A protein surface that mixes greasy side chains with charged ones poses an awkward problem: a binder has to cover the hydrocarbon without leaving the polar groups beside it stranded from water. The site considered here, on an LmbE family protein from Gammaproteobacteria, is such a surface. It is built mostly from helix and loops, with a glutamate and an arginine lying among nonpolar and aromatic residues.

The target sequence: MIFNATKRALFISAHPDDTEFGAAGLVRVLIEKGVEVHLAVLSNPVESLPAGTDPQKLLNEQRASAEILGLKSDIHFYNYPVRKFSYYRQEILEDLIKLRESIKPDLVVTSSENDYHQDHNTLACEAIRAFKQATLLGYTHPWNTRKVVGNVFFELSEDNLSKKIEAISVFESQSQRSYSQPNVIGSLAIEAGIASGFHYAERFELVTMSVKND

The starting design, a 63-residue minibinder: MTFEEFERRLAEGVAIEFLDRLDDRVVRDELISNLRSFAEDGDYDALRLVVRQVVFTLEERDQ

Here is the predicted structure of the unmutated complex.
């Protein structure tokens, strides 16, 4: 199975919480299997916060979420301007290549090509260019896609789902959105489980599969 | 009954019809409970999102 051979995984968010919504269940699965898990976050959208908000708020929430999930490595933070990633494709690609060379991940998980948010799409496209020789998966945010996509599923335990819900809950800016509710997150995990023959699962798009013969 | 309440009840009814196609009663009951909660709370964004995903998955499975 793919994560039985995986030693190092890299999860990449365009914005804080993108990985939590799309892949926190898988993050928990990999950590439980002893995989070295890294997280990169390409923006700190301070300008999207209400006036007077501490500019460190989202970064601290991201750190708290990573701690709940059990990440041991420091988070790789960048500061690309939100809604403008498409103007920085080359710089993003170069940073992704540096991450590839420093981490040497076997598995990379990031935004879907089918996500219509311009930053998510830009990241997805540059990740395809940077990670041609690793297994590459795309997580989806159903509120940002026009059709259901993805046919790679990872079974989640109740504890994996509980940790995902908890990790999402520390992002206070998300508490007002309907898809941050525990029973919405749970229902999406049930849907993926129905699709895959499990009680709970997370759904991903397969971009590239690269399997080592060891 | 408001238009929003009518729309909510219609979406719930369609989802329940599709959920009868599930063999696993625990999974079915859990999902129905969540859909009813969204409908009771008037959370149409949650209801629409989950129903879309579930309907697609059952259609694909049963092809």
């Amino acid at each position: 199975m793919i994560f039985n051979a995986t030693k190092r995984a890299l999860f990449i968010s365009a914005h804080p919480d993108d990985t939590e919504f799309g892949a926190a269940g898988l993050v928990r699965v990999l950590i439980e299997k002893g995989v070295e898990v890294h997280l990169a976050v390409l923006s700190n959208p301070v300008e999207s916060l209400p006036a007077g908000t501490d500019p460190q708020k989202l970064l601290n929430e991201q750190r708290a979420s990573a701690e709940i999930l059990g990440l041991k490595s420091d988070i790789h933070f960048y500061n690309y301007p939100v809604r403008k990633f498409s103007y920085y494709r080359q710089e993003i690609l170069e940073d992704l290549i540096k991450l590839r060379e420093s981490i040497k991940p076997d598995l990379v998980v990031t935004s879907s090509e089918n996500d219509y948010h311009q930053d998510h799409n830009t990241l997805a496209c540059e990740a395809i260019r940077a990670f041609k020789q690793a297994t590459l998966l795309g997580y989806t945010h159903p509120w940002n896609t026009r059709k259901v996509v993805g046919n790679v599923f990872f079974e989640l335990s109740e504890d994996n789902l509980s940790k995902k819900i908890e990790a999402i809950s520390v992002f206070e800016s998300q508490s007002q959105r309907s898809y941050s509710q525990p029973n919405v997150i749970g229902s999406l995990a049930i849907e993926a489980g129905i699709a895959s023959g499990f009680h709970y699962a997370e759904r991903f798009e397969l971009v590239t599969m690269s399997v080592k013969n060891d | 009954m408001t238009f929003e309440e009518f729309e909510r009840r219609l979406a719930e009814g369609v989802a329940i019809e599709f959920l009868d196609r599930l063999d696993d009663r625990v999974v079915r009951d859990e999902l129905i409970s969540n859909l009813r909660s969204f409908a009771e709370d008037g959370d149409y964004d949650a209801l629409r999102l989950v129903v879309r995903q579930v309907v697609f998955t059952l259609e694909e499975r049963d092809q």

All structures and outcomes described here were computed, and none comes from a binding measurement.

The starting binder met the target mainly through its second and third helices. Helix 2 ran past the target's Asn183, Ser187, Ile190 and His199, while helix 3 faced Pro142, Val148, Glu191 and Ile194. A script chose the mutations, making each on the running best, the most favorably ranked design up to that point.

## Design 1: Q53R

When Q53R was introduced into the starting design, predicted binding improved. The binder's Gln53, in helix 3, had rested against the target's Pro142, Val148, Leu188 and Glu191. Arginine gave up Leu188, kept the others and formed a salt bridge with Glu191. Elsewhere, the binder's Leu49 lost touch with the target's Trp143.

Arginine has a hydrocarbon stem that can lie along nonpolar groups and a charged tip that can pair with a carboxylate. The new salt bridge probably outweighed the cost of approaching the target's Arg203, which is also positive. This design became the running best.

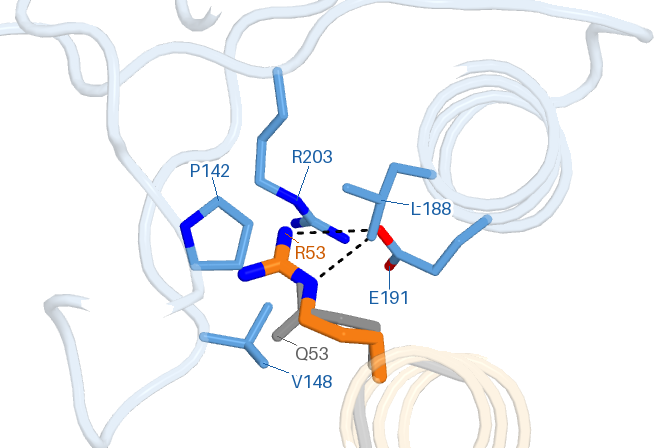
Q53R, with the old side chain in gray, the new one in orange, and the target's Pro142, Val148, Leu188, Glu191 and Arg203 in blue. Throughout, dashed lines are the polar contacts of just the one model drawn; only those that persist from model to model count as bonds in the text.

## Design 2: D43V

With D43V, predicted binding fell sharply. Asp43, in the binder loop ahead of helix 3, had made a hydrogen bond to the target's Gln181. The valine variant could not be placed reliably on the target, so there were no new contacts to inspect. Valine cannot make that bond, and its branching next to the backbone may suit the loop poorly, but this design alone could not separate those explanations.

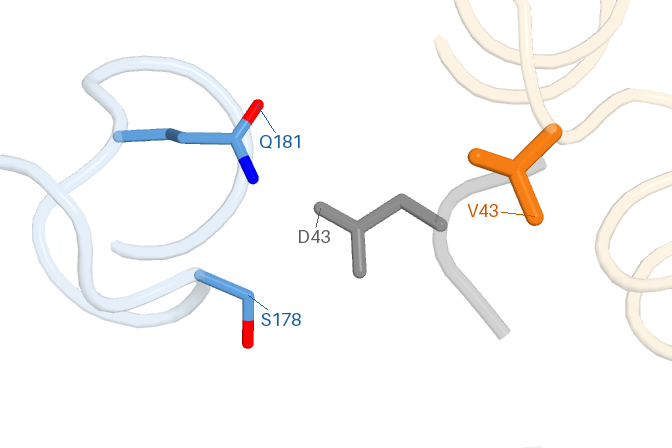
D43V laid onto the earlier design's pose, near the target's Ser178 and Gln181.

## Design 3: R53K

With R53K in place, modelled binding was weaker than for the running best. Lysine still lay against the target's Pro142, Val148 and Glu191, but the salt bridge disappeared, as did the close approach to Arg203. The binder's Leu31 picked up a contact with the target's Ile190.

Keeping the positive charge was apparently not enough. Lysine is shorter and ends in a compact amine, which may reach Glu191 less easily than arginine's broad guanidinium group.

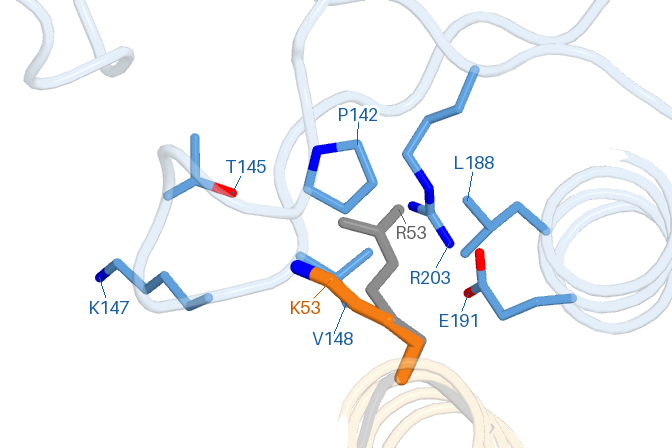
R53K among target residues including Pro142, Val148, Glu191 and Arg203.

## Design 4: V27M

Carrying V27M, the binder was predicted to bind about as well as the running best. Val27, in helix 2, had been touching the target's His199, and the longer methionine reached Ile190 and Ile194 as well. Other contacts appeared too: the binder's Leu31 met Ile190, its Leu58 met Ile194, and its Asp43 hydrogen-bonded to Ser178. The contacts do not explain why all this brought no clear gain, and Val27 was kept.

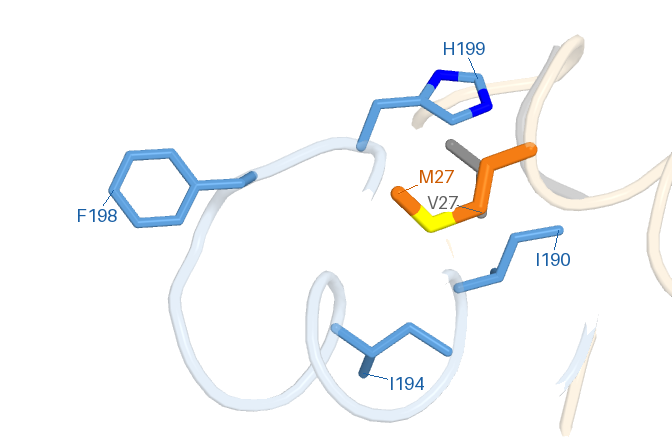
V27M beside the target's Ile190, Ile194, Phe198 and His199.

## Design 5: V50L

Once V50L was made, the binder was expected to grip the target more loosely than the running best did. Val50, in helix 3, had sat against the target's Ser187, and leucine extended to Leu188 too. On helix 2, Leu31 gained the target's Ile190 while Asn34 lost its contact with Asn183. One reading is that the larger side chain nudged the binder out of its preferred seat against the target helix.

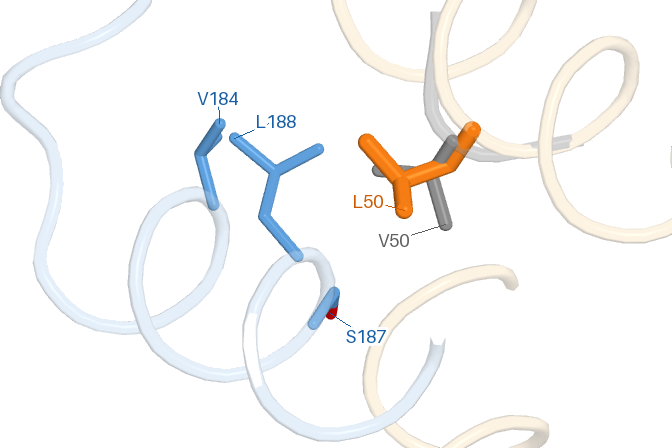
V50L facing the target's Val184, Ser187 and Leu188.

## Design 6: E30A

Introducing E30A into the running best weakened computed binding. The binder's Glu30, in helix 2, had lain against the target's Ile190 and Tyr200 and made hydrogen bonds to His199 and Tyr200. Alanine merely grazed Ile190. Glutamate offers both a short hydrocarbon stretch and hydrogen-bond acceptors, a good match for this mixed patch, and losing both probably accounts for the decline.

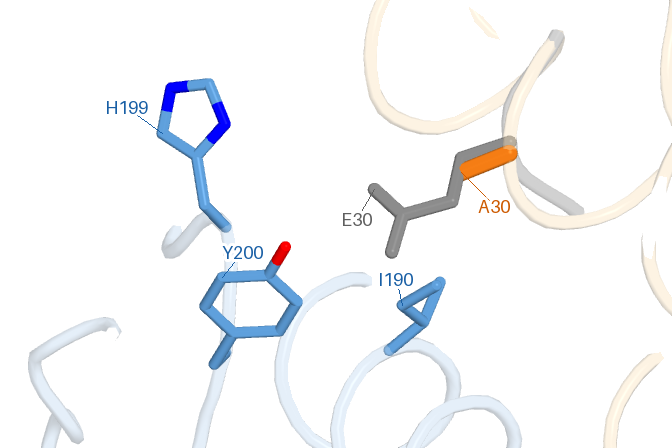
E30A with the target's Ile190, His199 and Tyr200.

## Design 7: R53Y

What R53Y did to predicted binding was to lower it drastically. Tyrosine touched the target's Pro142, Val148, Leu188 and Glu191, and the binder's Leu31 gained Ile190, but the salt bridge was gone. The original glutamine had touched the same residues, also without a salt bridge, so the contacts alone hardly explain the size of the loss. A rigid, bulky ring may fit badly here, or shield Glu191 from water without offsetting its charge.

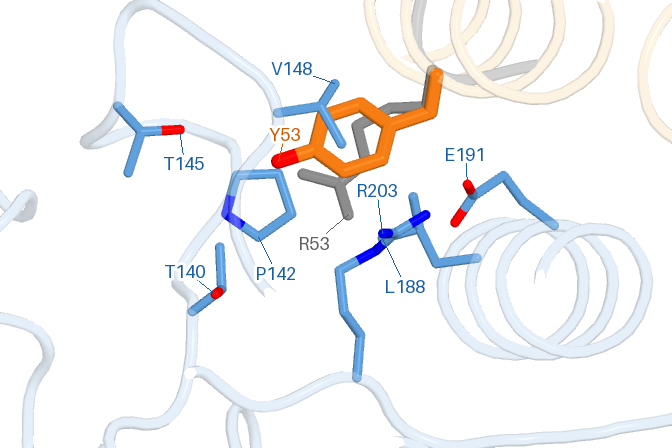
R53Y surrounded by target residues including Pro142, Val148, Leu188, Glu191 and Arg203.

## Design 8: D43L

With D43L in place, computed binding was about the same as for the running best. The loop's hydrogen bond to the target's Gln181 was lost, and leucine only brushed Ser178 and Gln181. Nearby, the binder's Ala46 came into contact with the target's Val184.

That hydrogen bond therefore looked dispensable, making it an unlikely explanation for the D43V result. Valine's shape is a better suspect, since aspartate and leucine both branch farther from the backbone. Asp43 was retained.

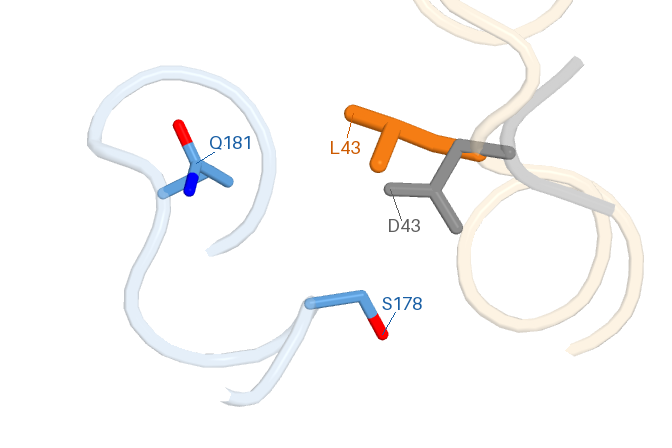
D43L next to the target's Ser178 and Gln181.

## Design 9: V54K

Carrying V54K, the design was predicted to be a far weaker binder than the running best. Val54, in helix 3, had pressed against the target's Glu191, and with lysine there, no trustworthy binding arrangement emerged. A positive charge beside a glutamate can look attractive on paper. However, the binder's Arg53 already paired with Glu191, and a long, charged side chain may simply have had no room where the compact valine fitted.

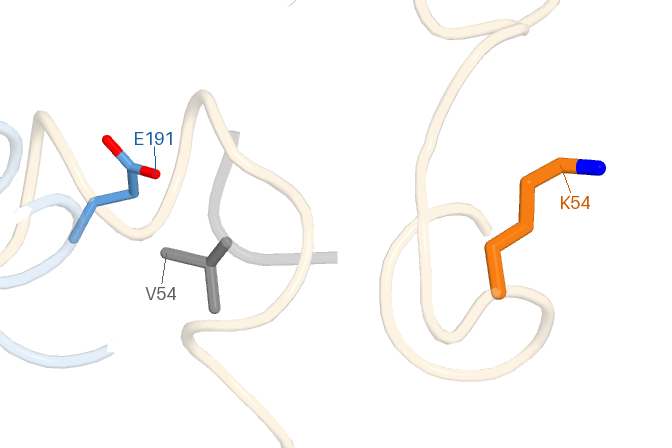
V54K laid onto the earlier design's pose, beside the target's Glu191.

## Design 10: L22R

Once L22R was made, the modelled grip on the target was much looser than that of the running best. Leu22, in the binder loop before helix 2, had covered the target's Ile194. The arginine variant's position on the target was too uncertain to interpret. Isoleucine offers a charged group nothing to pair with, so the mutation plausibly spoiled a useful hydrophobic contact.

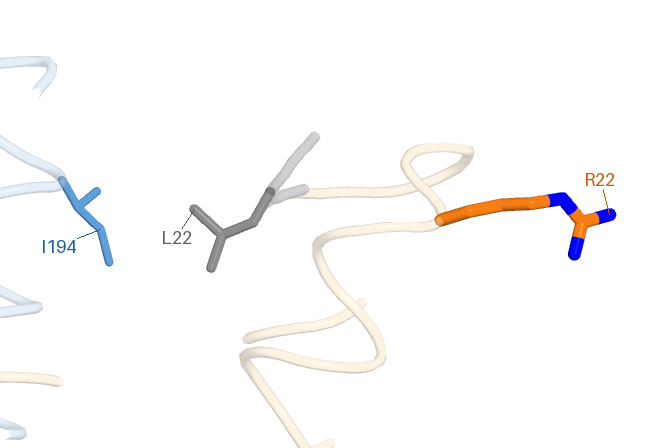
L22R laid onto the earlier design's pose, near the target's Ile194.

## Design 11: T57R

When T57R was introduced, predicted binding was severely weakened. The binder's Thr57, in helix 3, had hydrogen-bonded to the target's Glu191 and Arg203 while nestling against Glu191, Ile194 and Ala195. Arginine left the complex without a dependable structure.

Threonine's hydroxyl can both donate and accept hydrogen bonds, which suits a spot between opposite charges, and its methyl group suits nonpolar neighbors. Arginine was probably too large, and would also have brought more positive charge toward Arg203.

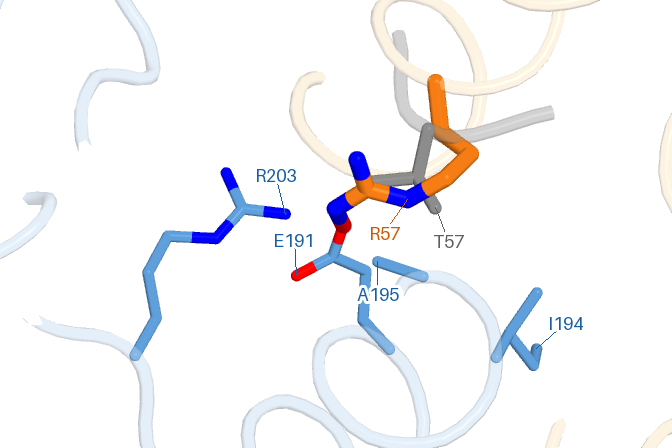
T57R with the target's Glu191, Ile194, Ala195 and Arg203.

## Design 12: L58P

With L58P, expected binding dropped steeply. The binder's Leu58 had made only glancing contact with the target's Ile194, yet the proline variant found no convincing placement. The likely cause lies within the binder. Proline lacks the backbone NH that a helix uses for hydrogen bonding, and it could have distorted helix 3 immediately beside Thr57.

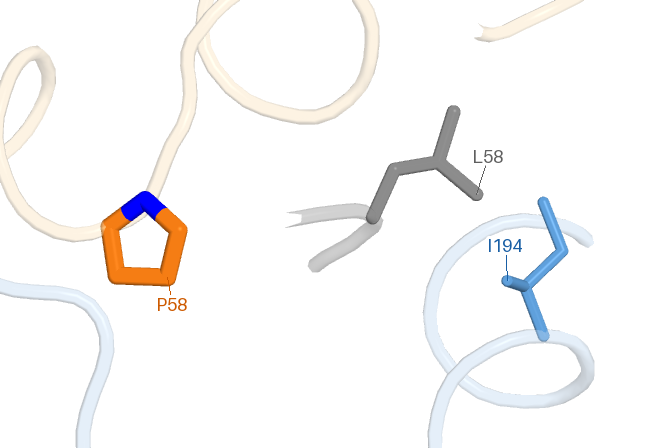
L58P laid onto the earlier design's pose, near the target's Ile194.

## Design 13: R53D

With R53D in place, predicted binding was far weaker than for the running best. Arginine had paired with the target's Glu191 and lain along Pro142 and Val148, whereas aspartate yielded no reliable model of the complex. The target's Arg203 might have welcomed a negative charge, but repulsion from Glu191 and the loss of the long hydrocarbon stem presumably mattered more.

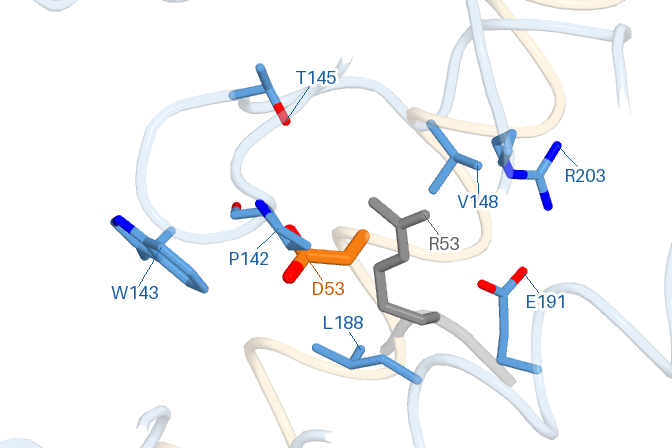
R53D laid onto the earlier design's pose, among target residues including Pro142, Val148, Glu191 and Arg203.

## Design 14: R53I

Carrying R53I, the design was computed to be a much poorer binder than the running best. Again the binder's placement was uncertain. Isoleucine might seem a natural partner for the target's Pro142 and Val148, but it cannot replace arginine's salt bridge to Glu191. Taken together, the variants at this binder position suggest a need for length, flexibility and a tip able to engage the carboxylate.

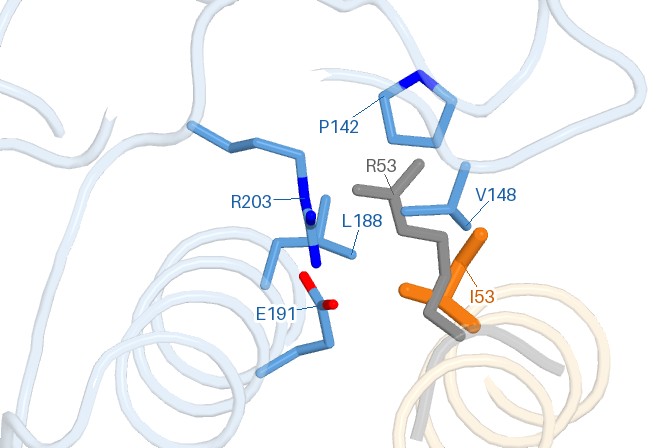
R53I with the target's Pro142, Val148, Leu188, Glu191 and Arg203.

## Design 15: F38M

Once F38M was made, the binder was predicted to grip the target more tightly than the running best did. Methionine, in helix 2, touched the target's Asn183 and Val184, just as phenylalanine had. The differences lay elsewhere: the binder's Ala46 gained Tyr179 and Val184, its Leu31 gained Ile190, and its Asp43 lost the hydrogen bond to Gln181.

Replacing a rigid ring with a slimmer, flexible chain may have let the start of helix 3 settle closer to the target. The Leu31 contact is weak evidence, since it also appeared in designs that fared worse. F38M was carried forward alongside Q53R.

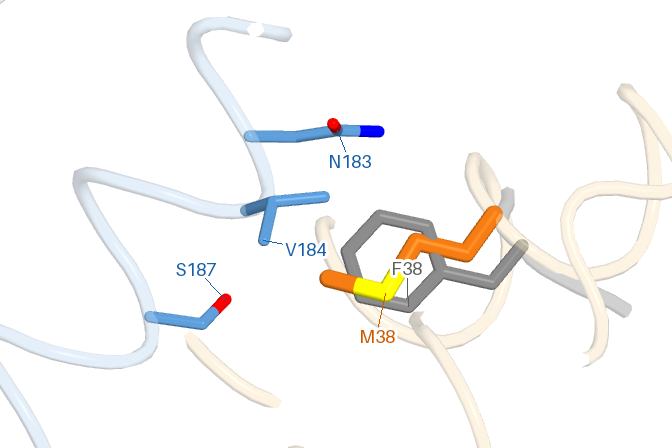
F38M against the target's Asn183, Val184 and Ser187.

## Design 16: V27I

Introducing V27I into the running best left predicted binding essentially unchanged. Isoleucine touched the target's His199, as valine had, and its extra carbon found no new partner. Together with V27M, this suggested that the position tolerates modestly larger nonpolar side chains without rewarding them. Val27 stayed.

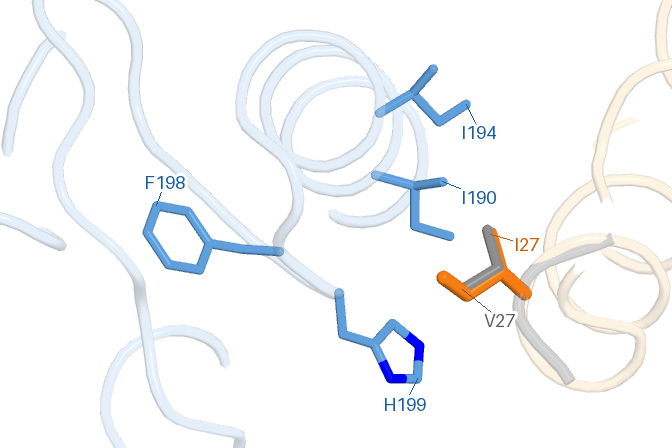
V27I beside the target's Ile190, Ile194, Phe198 and His199.

## What this target wants

The best design overall was Design 15, carrying F38M+Q53R. It had a confidently modelled interface and was predicted to bind far better than the starting design.

Its sequence: MTFEEFERRLAEGVAIEFLDRLDDRVVRDELISNLRSMAEDGDYDALRLVVRRVVFTLEERDQ

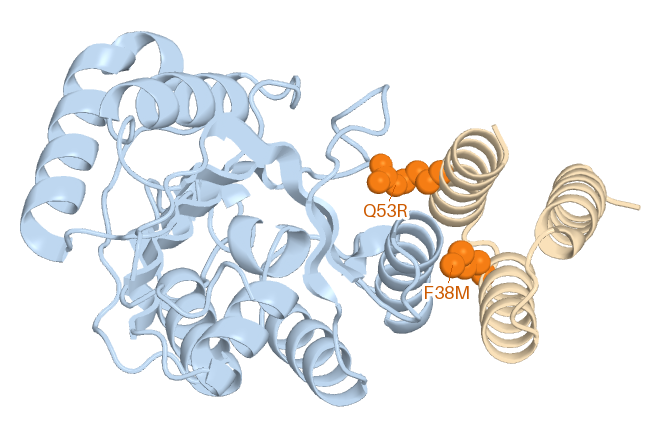
The final complex, with the target in pale blue, the binder in pale orange, and the side chains changed by F38M+Q53R as orange spheres.

The predictions favor an interface organized around the target's Glu191. On the binder, that means arginine at position 53 for the salt bridge, a compact nonpolar residue such as valine at 54, and threonine at 57 to link Glu191 and Arg203. They also favor glutamate at 30 for the target's His199 and Tyr200, leucine at 22 over Ile194, flexible methionine at 38 beside Asn183 and Val184, and valine over leucine at 50. Binder positions 27 and 43 look more forgiving, although valine at 43 fared badly.

The same predictions argue against long positive side chains at binder positions 22, 54 and 57, proline within helix 3, and trading Arg53 for a ring, a branched hydrocarbon, an acid or even lysine. Simply touching more of the target was no guarantee of a gain: what the models favored was a side chain whose shape and polarity matched its particular spot.